The target is the Crinkler effector protein N-terminal domain-containing protein from Serendipita indica.

Target sequence: MASEQNSKFFFADINNPQHVAMVTLSRSDTVGELQHQIQQRRYKDVNPFKIDLFQVDISDEGDLAQKIEEKSKDLGSPLRATYPIYEYYASPPPAKMVHILVRCSASPHDELRDKEEARGRRRPRCEAKKDP

Starting nanobody, numbered sequentially along the chain: EVQLVESGGGLVQAGGSLRLFCAASGFTVSSYNMAWLRQAPGKRREWVALIETDGTTGYADSVKDRFTISRDNAKNTVSLQMNSLKPEDTAIYFCARIENYRYSLWGQGTQVTVSS

All structures and outcomes here come from computation, not from measurement.

The first variant has tyrosine in place of Asn33 in CDR1, valine in place of Glu52 in CDR2, and, in CDR3, isoleucine in place of Tyr101 and leucine in place of Tyr103. Asn33 hydrogen-bonds to target Ser91, and Glu52 rests on target Pro92. Tyr101 lies against target Tyr89, Pro93 and Pro94 and forms a backbone hydrogen bond with target Ala90, which Tyr103 also touches. The variant comes out far behind the starting design in the prediction, so the start remains the reference. No reliable complex emerges, perhaps because so many contacts are disturbed together.

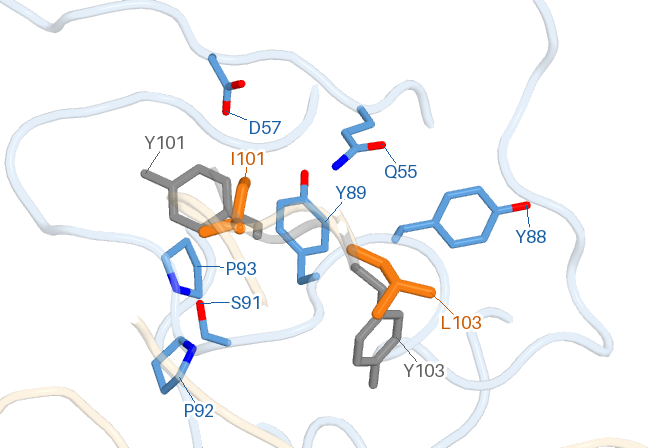
Isoleucine in place of Tyr101 and leucine in place of Tyr103, overlaid on the reference pose near target Tyr89 and Pro93, with old side chains gray, new ones orange and target residues blue. Only one of the repeated predictions is pictured each time, with dashes for its possible hydrogen bonds; the text follows the consensus of the predictions, so the two can differ.

The next variant puts phenylalanine in place of Leu50, a CDR2 residue touching target Ser91 and Pro92, and aspartate in place of Tyr101. The predicted loss is large, and the binder's placement is uncertain. A charge may suit the target's tyrosine and proline rings poorly, or phenylalanine may crowd its site.

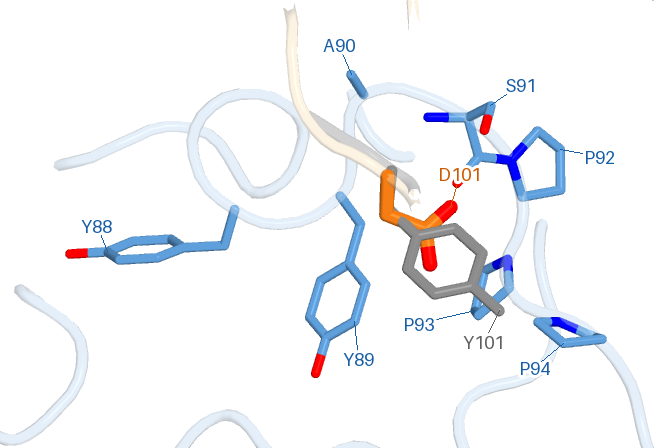
Aspartate in place of Tyr101, overlaid on the reference pose beside target Tyr89, Pro93 and Pro94.

Now consider tryptophan in place of Tyr103, which touches target Ala90. The predicted effect is positive, and this variant becomes the reference. Trp103 keeps that contact, reaches target Glu87 and hydrogen-bonds to the backbone of target Tyr86. Its larger ring, carrying an NH donor, probably fits this helical patch better. Elsewhere, binder Arg102 gains a salt bridge to target Asp57, while binder Asn33 and Glu52 lose some packing.

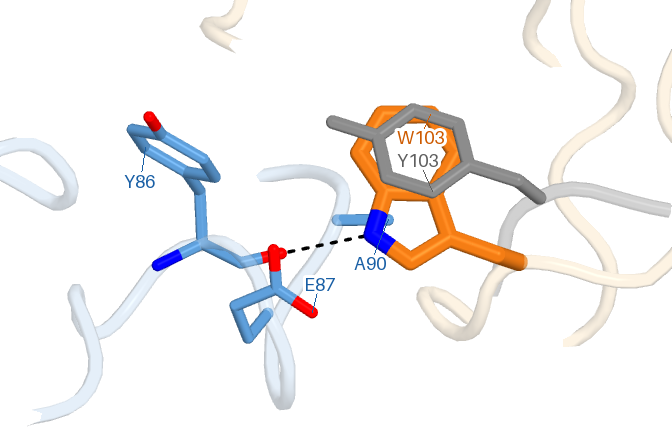
Tryptophan in place of Tyr103, with target Tyr86, Glu87 and Ala90.

Phenylalanine in place of Leu50 returns, with glycine in place of Tyr59 in CDR2 and serine in place of both Asn100 and Tyr101 in CDR3. In the reference, Leu50 touches target Ser91, Tyr59 pairs backbones with target Glu4, and Asn100 and Tyr101 both hydrogen-bond to target Asp57. Predicted affinity decreases sharply. There is no trustworthy pose to inspect, though the short serines may fail to reach the old partners.

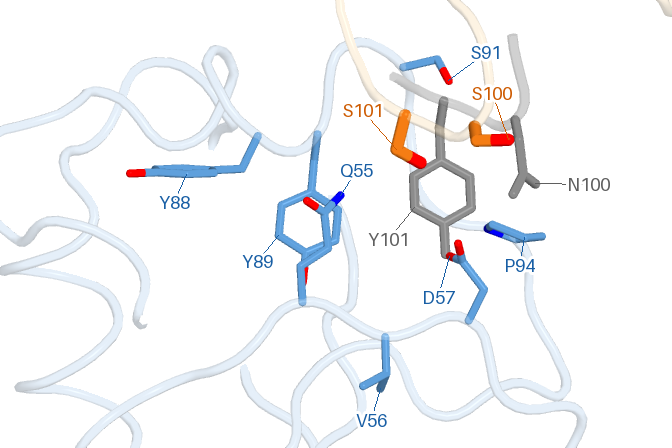
Serine in place of both Asn100 and Tyr101, near target Asp57, Tyr89 and Pro94.

Two CDR2 swaps follow: serine in place of Gly58, which has no stable contact, and tryptophan in place of Tyr59, the backbone partner of target Glu4. The pair is computed to be favorable and is carried forward. Trp59 lies against target Gln5, Ser58 grazes target Gln5 and Arg27, and binder Asn33 and Glu52 recover their packing. Tryptophan may offer the target's N-terminal segment more surface, or serine may steady the binder's backbone.

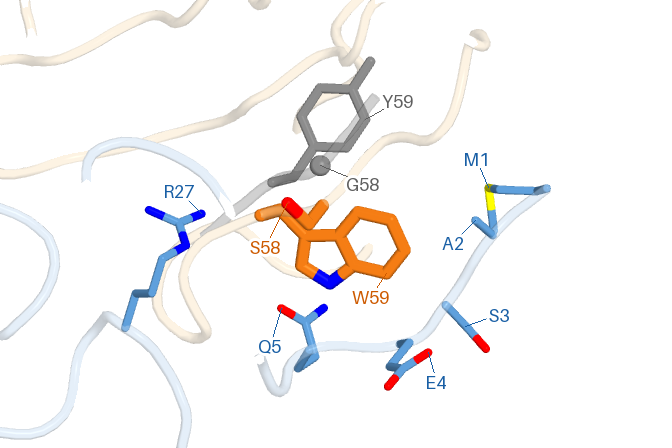
Serine in place of Gly58 and tryptophan in place of Tyr59, near target Glu4, Gln5 and Arg27.

Another variant has glycine in place of both Thr57 and Ser58 in CDR2, with methionine in place of Tyr101 and tyrosine in place of Arg102 in CDR3. The CDR2 pair makes little contact, Tyr101 spans target Asp57, Tyr89 and the prolines, and Arg102 meets target Gln55 and Asp57. The result is a large predicted loss. Met101 keeps most of the packing but drops the hydrogen bonds to target Val56 and Asp57. Tyr102 touches the same partners as arginine without forming a salt bridge. The missing charge and a looser CDR2 are both plausible causes.

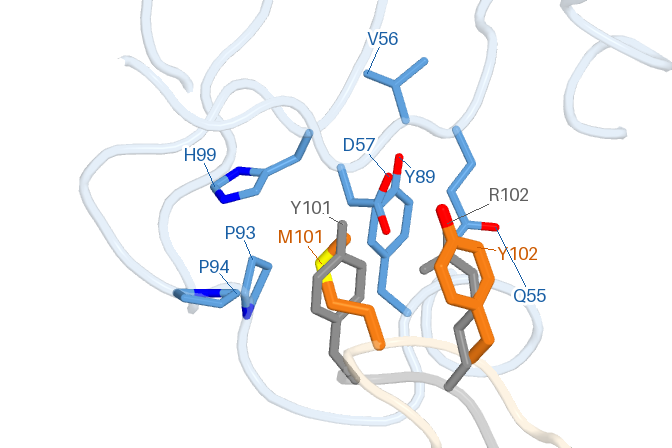
Methionine in place of Tyr101 and tyrosine in place of Arg102, with target Gln55, Asp57 and Tyr89.

Next come isoleucine in place of Thr56 in CDR2 and, in CDR3, glycine in place of Ile98, aspartate in place of Tyr101 and lysine in place of Arg102. Thr56 has no lasting partner, Ile98 covers target Ala90 and Ser91, and the other two engage target Asp57. The predicted effect is strongly negative, with no dependable binding geometry. Glycine may leave a gap, and the new aspartate may repel target Asp57.

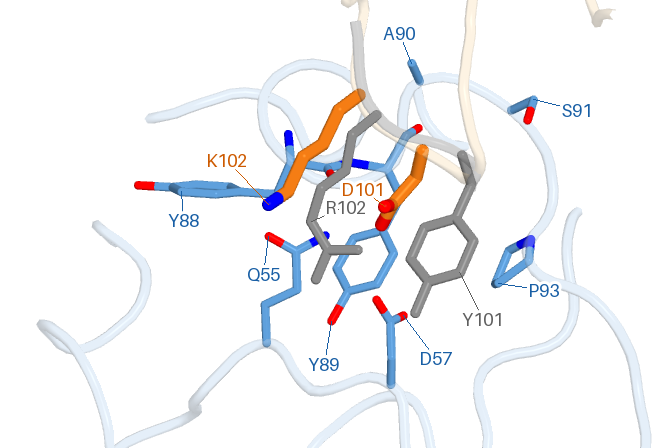
Aspartate in place of Tyr101 and lysine in place of Arg102, overlaid on the reference pose near target Asp57 and Tyr89.

Take aspartate in place of Asn33, the hydrogen-bond partner of target Ser91, with valine in place of the unengaged Thr56. Predicted affinity is about unchanged, and the reference stands. Asp33 keeps the same contacts, presumably because it is similar in size and can also accept a bond from a hydroxyl. Val56 finds no regular partner.

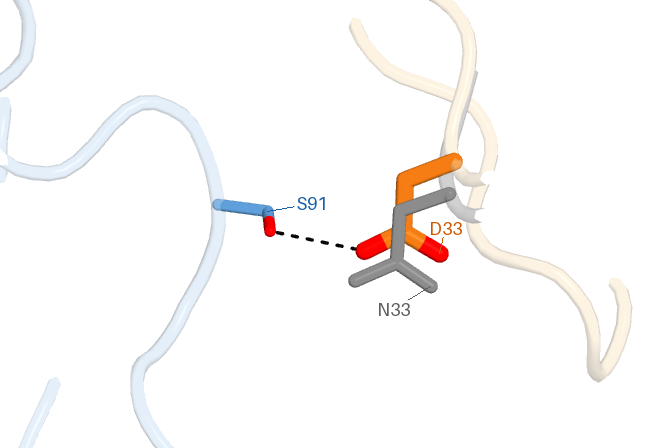
Aspartate in place of Asn33, beside target Ser91.

The following variant has arginine in place of Ser58, which grazes target Gln5 and Arg27, and valine in place of Ile98, which covers target Ala90 and Ser91. It comes out level in the prediction and is not kept. Arg58 reaches target Pro92, but Val98 touches only target Ala90, and binder Asn33 and Glu52 lose packing. These changes may cancel out.

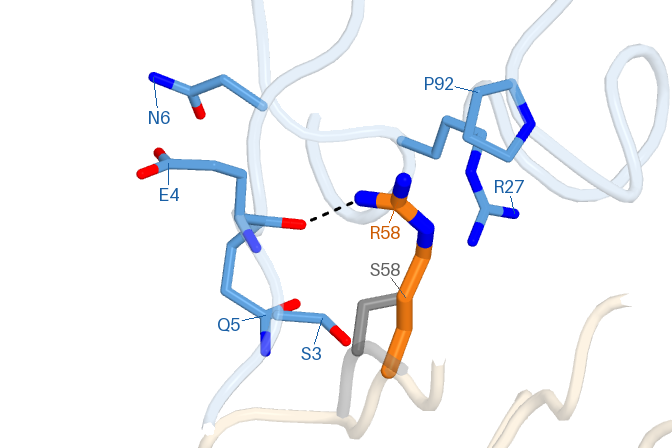
Arginine in place of Ser58, with target Gln5, Arg27 and Pro92.

Now leucine in place of Tyr101 accompanies valine in place of Trp103. Both old residues contact target Ala90, and Trp103 also bonds to the backbone of target Tyr86. The pair is computed to be highly unfavorable, and the binder cannot be placed with confidence. Valine has neither tryptophan's reach nor its side-chain donor, a likely cost, although the leucine may contribute too.

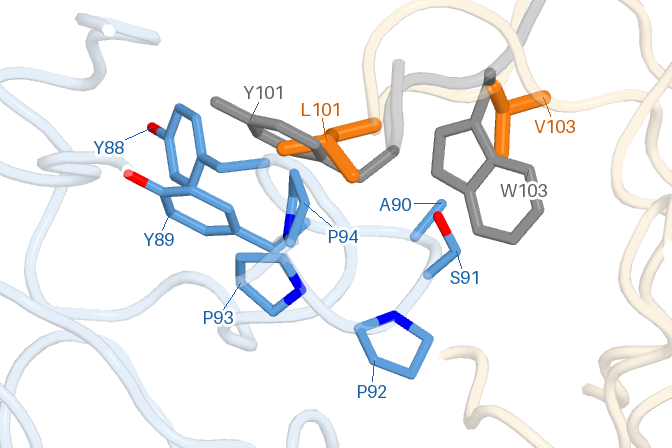
Leucine in place of Tyr101 and valine in place of Trp103, near target Tyr89, Ala90 and Pro93.

Aspartate in place of Asn33 is then combined with valine in place of each of Thr56, Ile98 and Tyr101. Thr56 is unengaged, the other three touch target Ser91, and Tyr101 also has its bonds to target Val56 and Asp57 and its ring contacts. This variant comes out ahead in the prediction and becomes the reference. Asp33 holds target Ser91, Val56 brushes target Met1 and Ser3, and Val98 sits on target Ala90. Val101 retains only the packing with target Tyr89 and Pro93 and the backbone bond to target Ala90.

These contacts do not explain the gain. The other three swaps appeared in neutral variants, which points to Val101 or to the combination. A compact, branched residue might favor the backbone pairing, but the similarly branched isoleucine was part of a large predicted loss, with different companions.

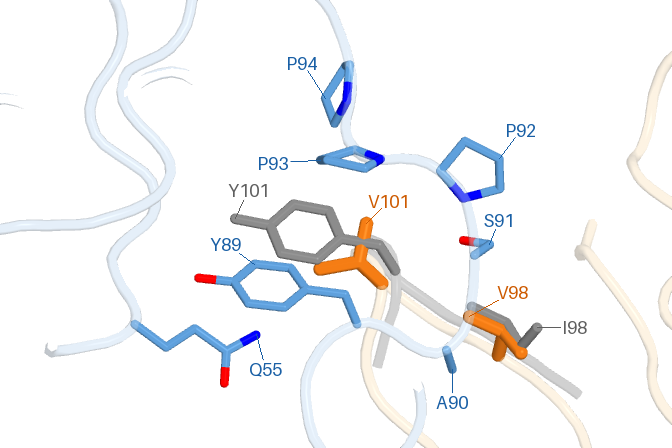
Valine in place of both Ile98 and Tyr101, with target Tyr89, Ala90 and Pro93.

The next pair is isoleucine in place of Leu50, which touches target Ser91, and asparagine in place of Arg102, which meets target Gln55 and Asp57. Predicted affinity decreases greatly, and no convincing complex forms. Neutral asparagine cannot make the salt bridge, a plausible cause, though altered branching at position 50 may also matter.

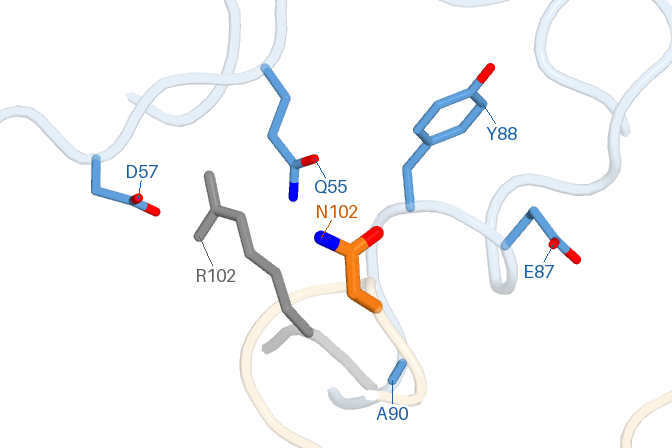
Asparagine in place of Arg102, overlaid on the reference pose near target Gln55 and Asp57.

Another pair puts arginine in place of Leu50, beside target Ser91, and leucine in place of Asn100, which hydrogen-bonds to target Asp57. It falls far behind in the prediction, with the pose unresolved. Arginine may be too long and polar for its site, and leucine's side chain cannot hydrogen-bond.

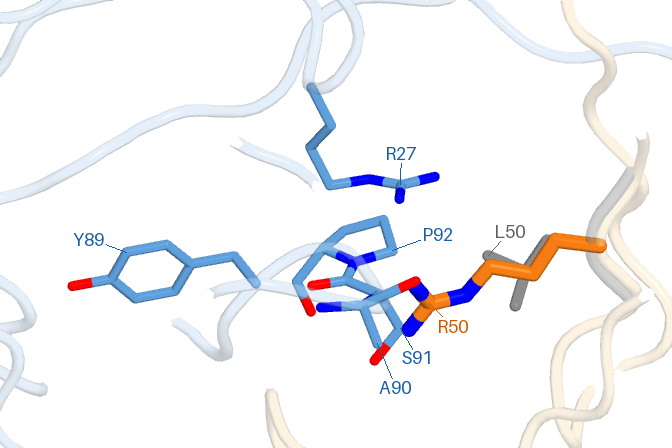
Arginine in place of Leu50, overlaid on the reference pose near target Ser91 and Pro92.

Two swaps then restore starting residues: asparagine in place of Asp33, bonded to target Ser91, and glycine in place of Ser58, which skims target Ser3, Gln5 and Arg27. The predicted loss is large. Yet Asn33 keeps the same contacts, Gly58 still skims target Ser3, and binder Asn100 gains a backbone hydrogen bond to target Ser91, so the contacts explain little. Since the exchange at position 33 looked neutral earlier, glycine's flexibility is a suspect, though it is not tested alone.

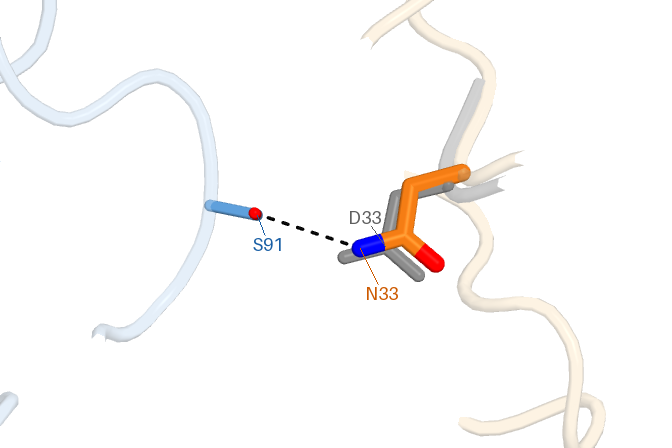
Asparagine in place of Asp33, beside target Ser91.

Consider aspartate in place of Thr57, whose backbone hydrogen-bonds to target Ser3 in the reference. The predicted effect is about neutral, and the swap is not kept. Asp57 of the binder makes no persistent contact, which suggests that this bond contributes little.

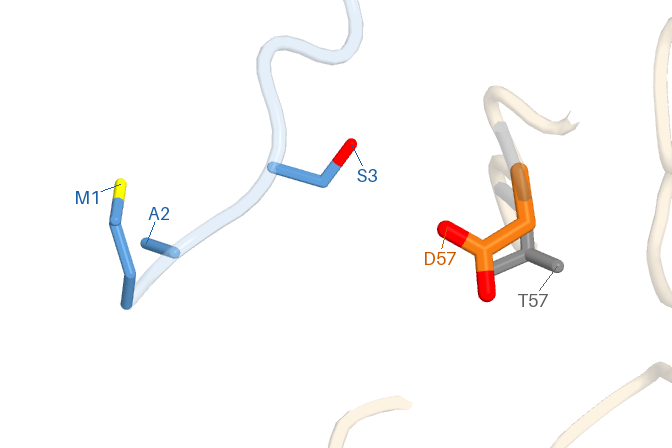
Aspartate in place of Thr57, near target Met1, Ala2 and Ser3.

The best design overall carries Asp33, Val56, Ser58, Trp59, Val98, Val101 and Trp103. It comes out far ahead of the start in the prediction, with a confidently modelled interface.

Final sequence: EVQLVESGGGLVQAGGSLRLFCAASGFTVSSYDMAWLRQAPGKRREWVALIETDGVTSWADSVKDRFTISRDNAKNTVSLQMNSLKPEDTAIYFCARVENVRWSLWGQGTQVTVSS

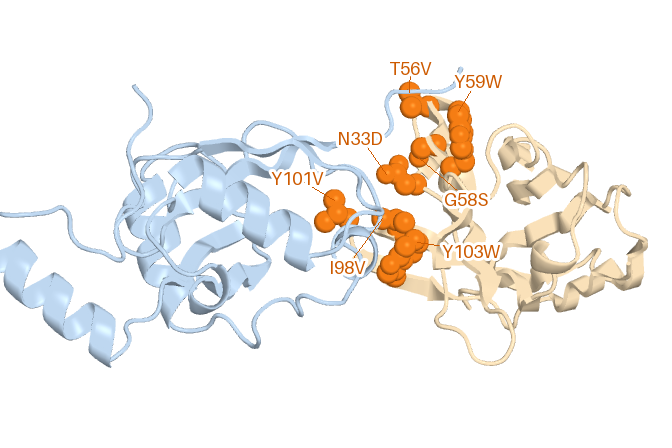
The final complex, with the target pale blue, the binder pale orange and side chains that differ from the start as orange spheres.

The predictions favor a binder that holds the target from Tyr86 to Pro93 and also engages target Asp57. In CDR3, that means tryptophan at 103 to reach the target's backbone, a branched nonpolar residue at 98, and Asn100 and Arg102 facing the target's acid. Position 101 pairs backbones with target Ala90 and needs no aromatic ring, since valine serves. Elsewhere, the favored design has a small hydrogen-bond acceptor at 33, framework Trp47 on target Tyr86, Leu50 on target Ser91, Glu52 on target Pro92, and Ser58 with Trp59 near the target's N-terminus. Binder positions 56 and 57 appear more tolerant.

The predictions argue against replacing Leu50, Asn100 or Arg102, placing aspartate at 101, shrinking 103, or putting glycine at 58 or 98. Each of these cautions comes from variants with several swaps, so the individual costs remain uncertain.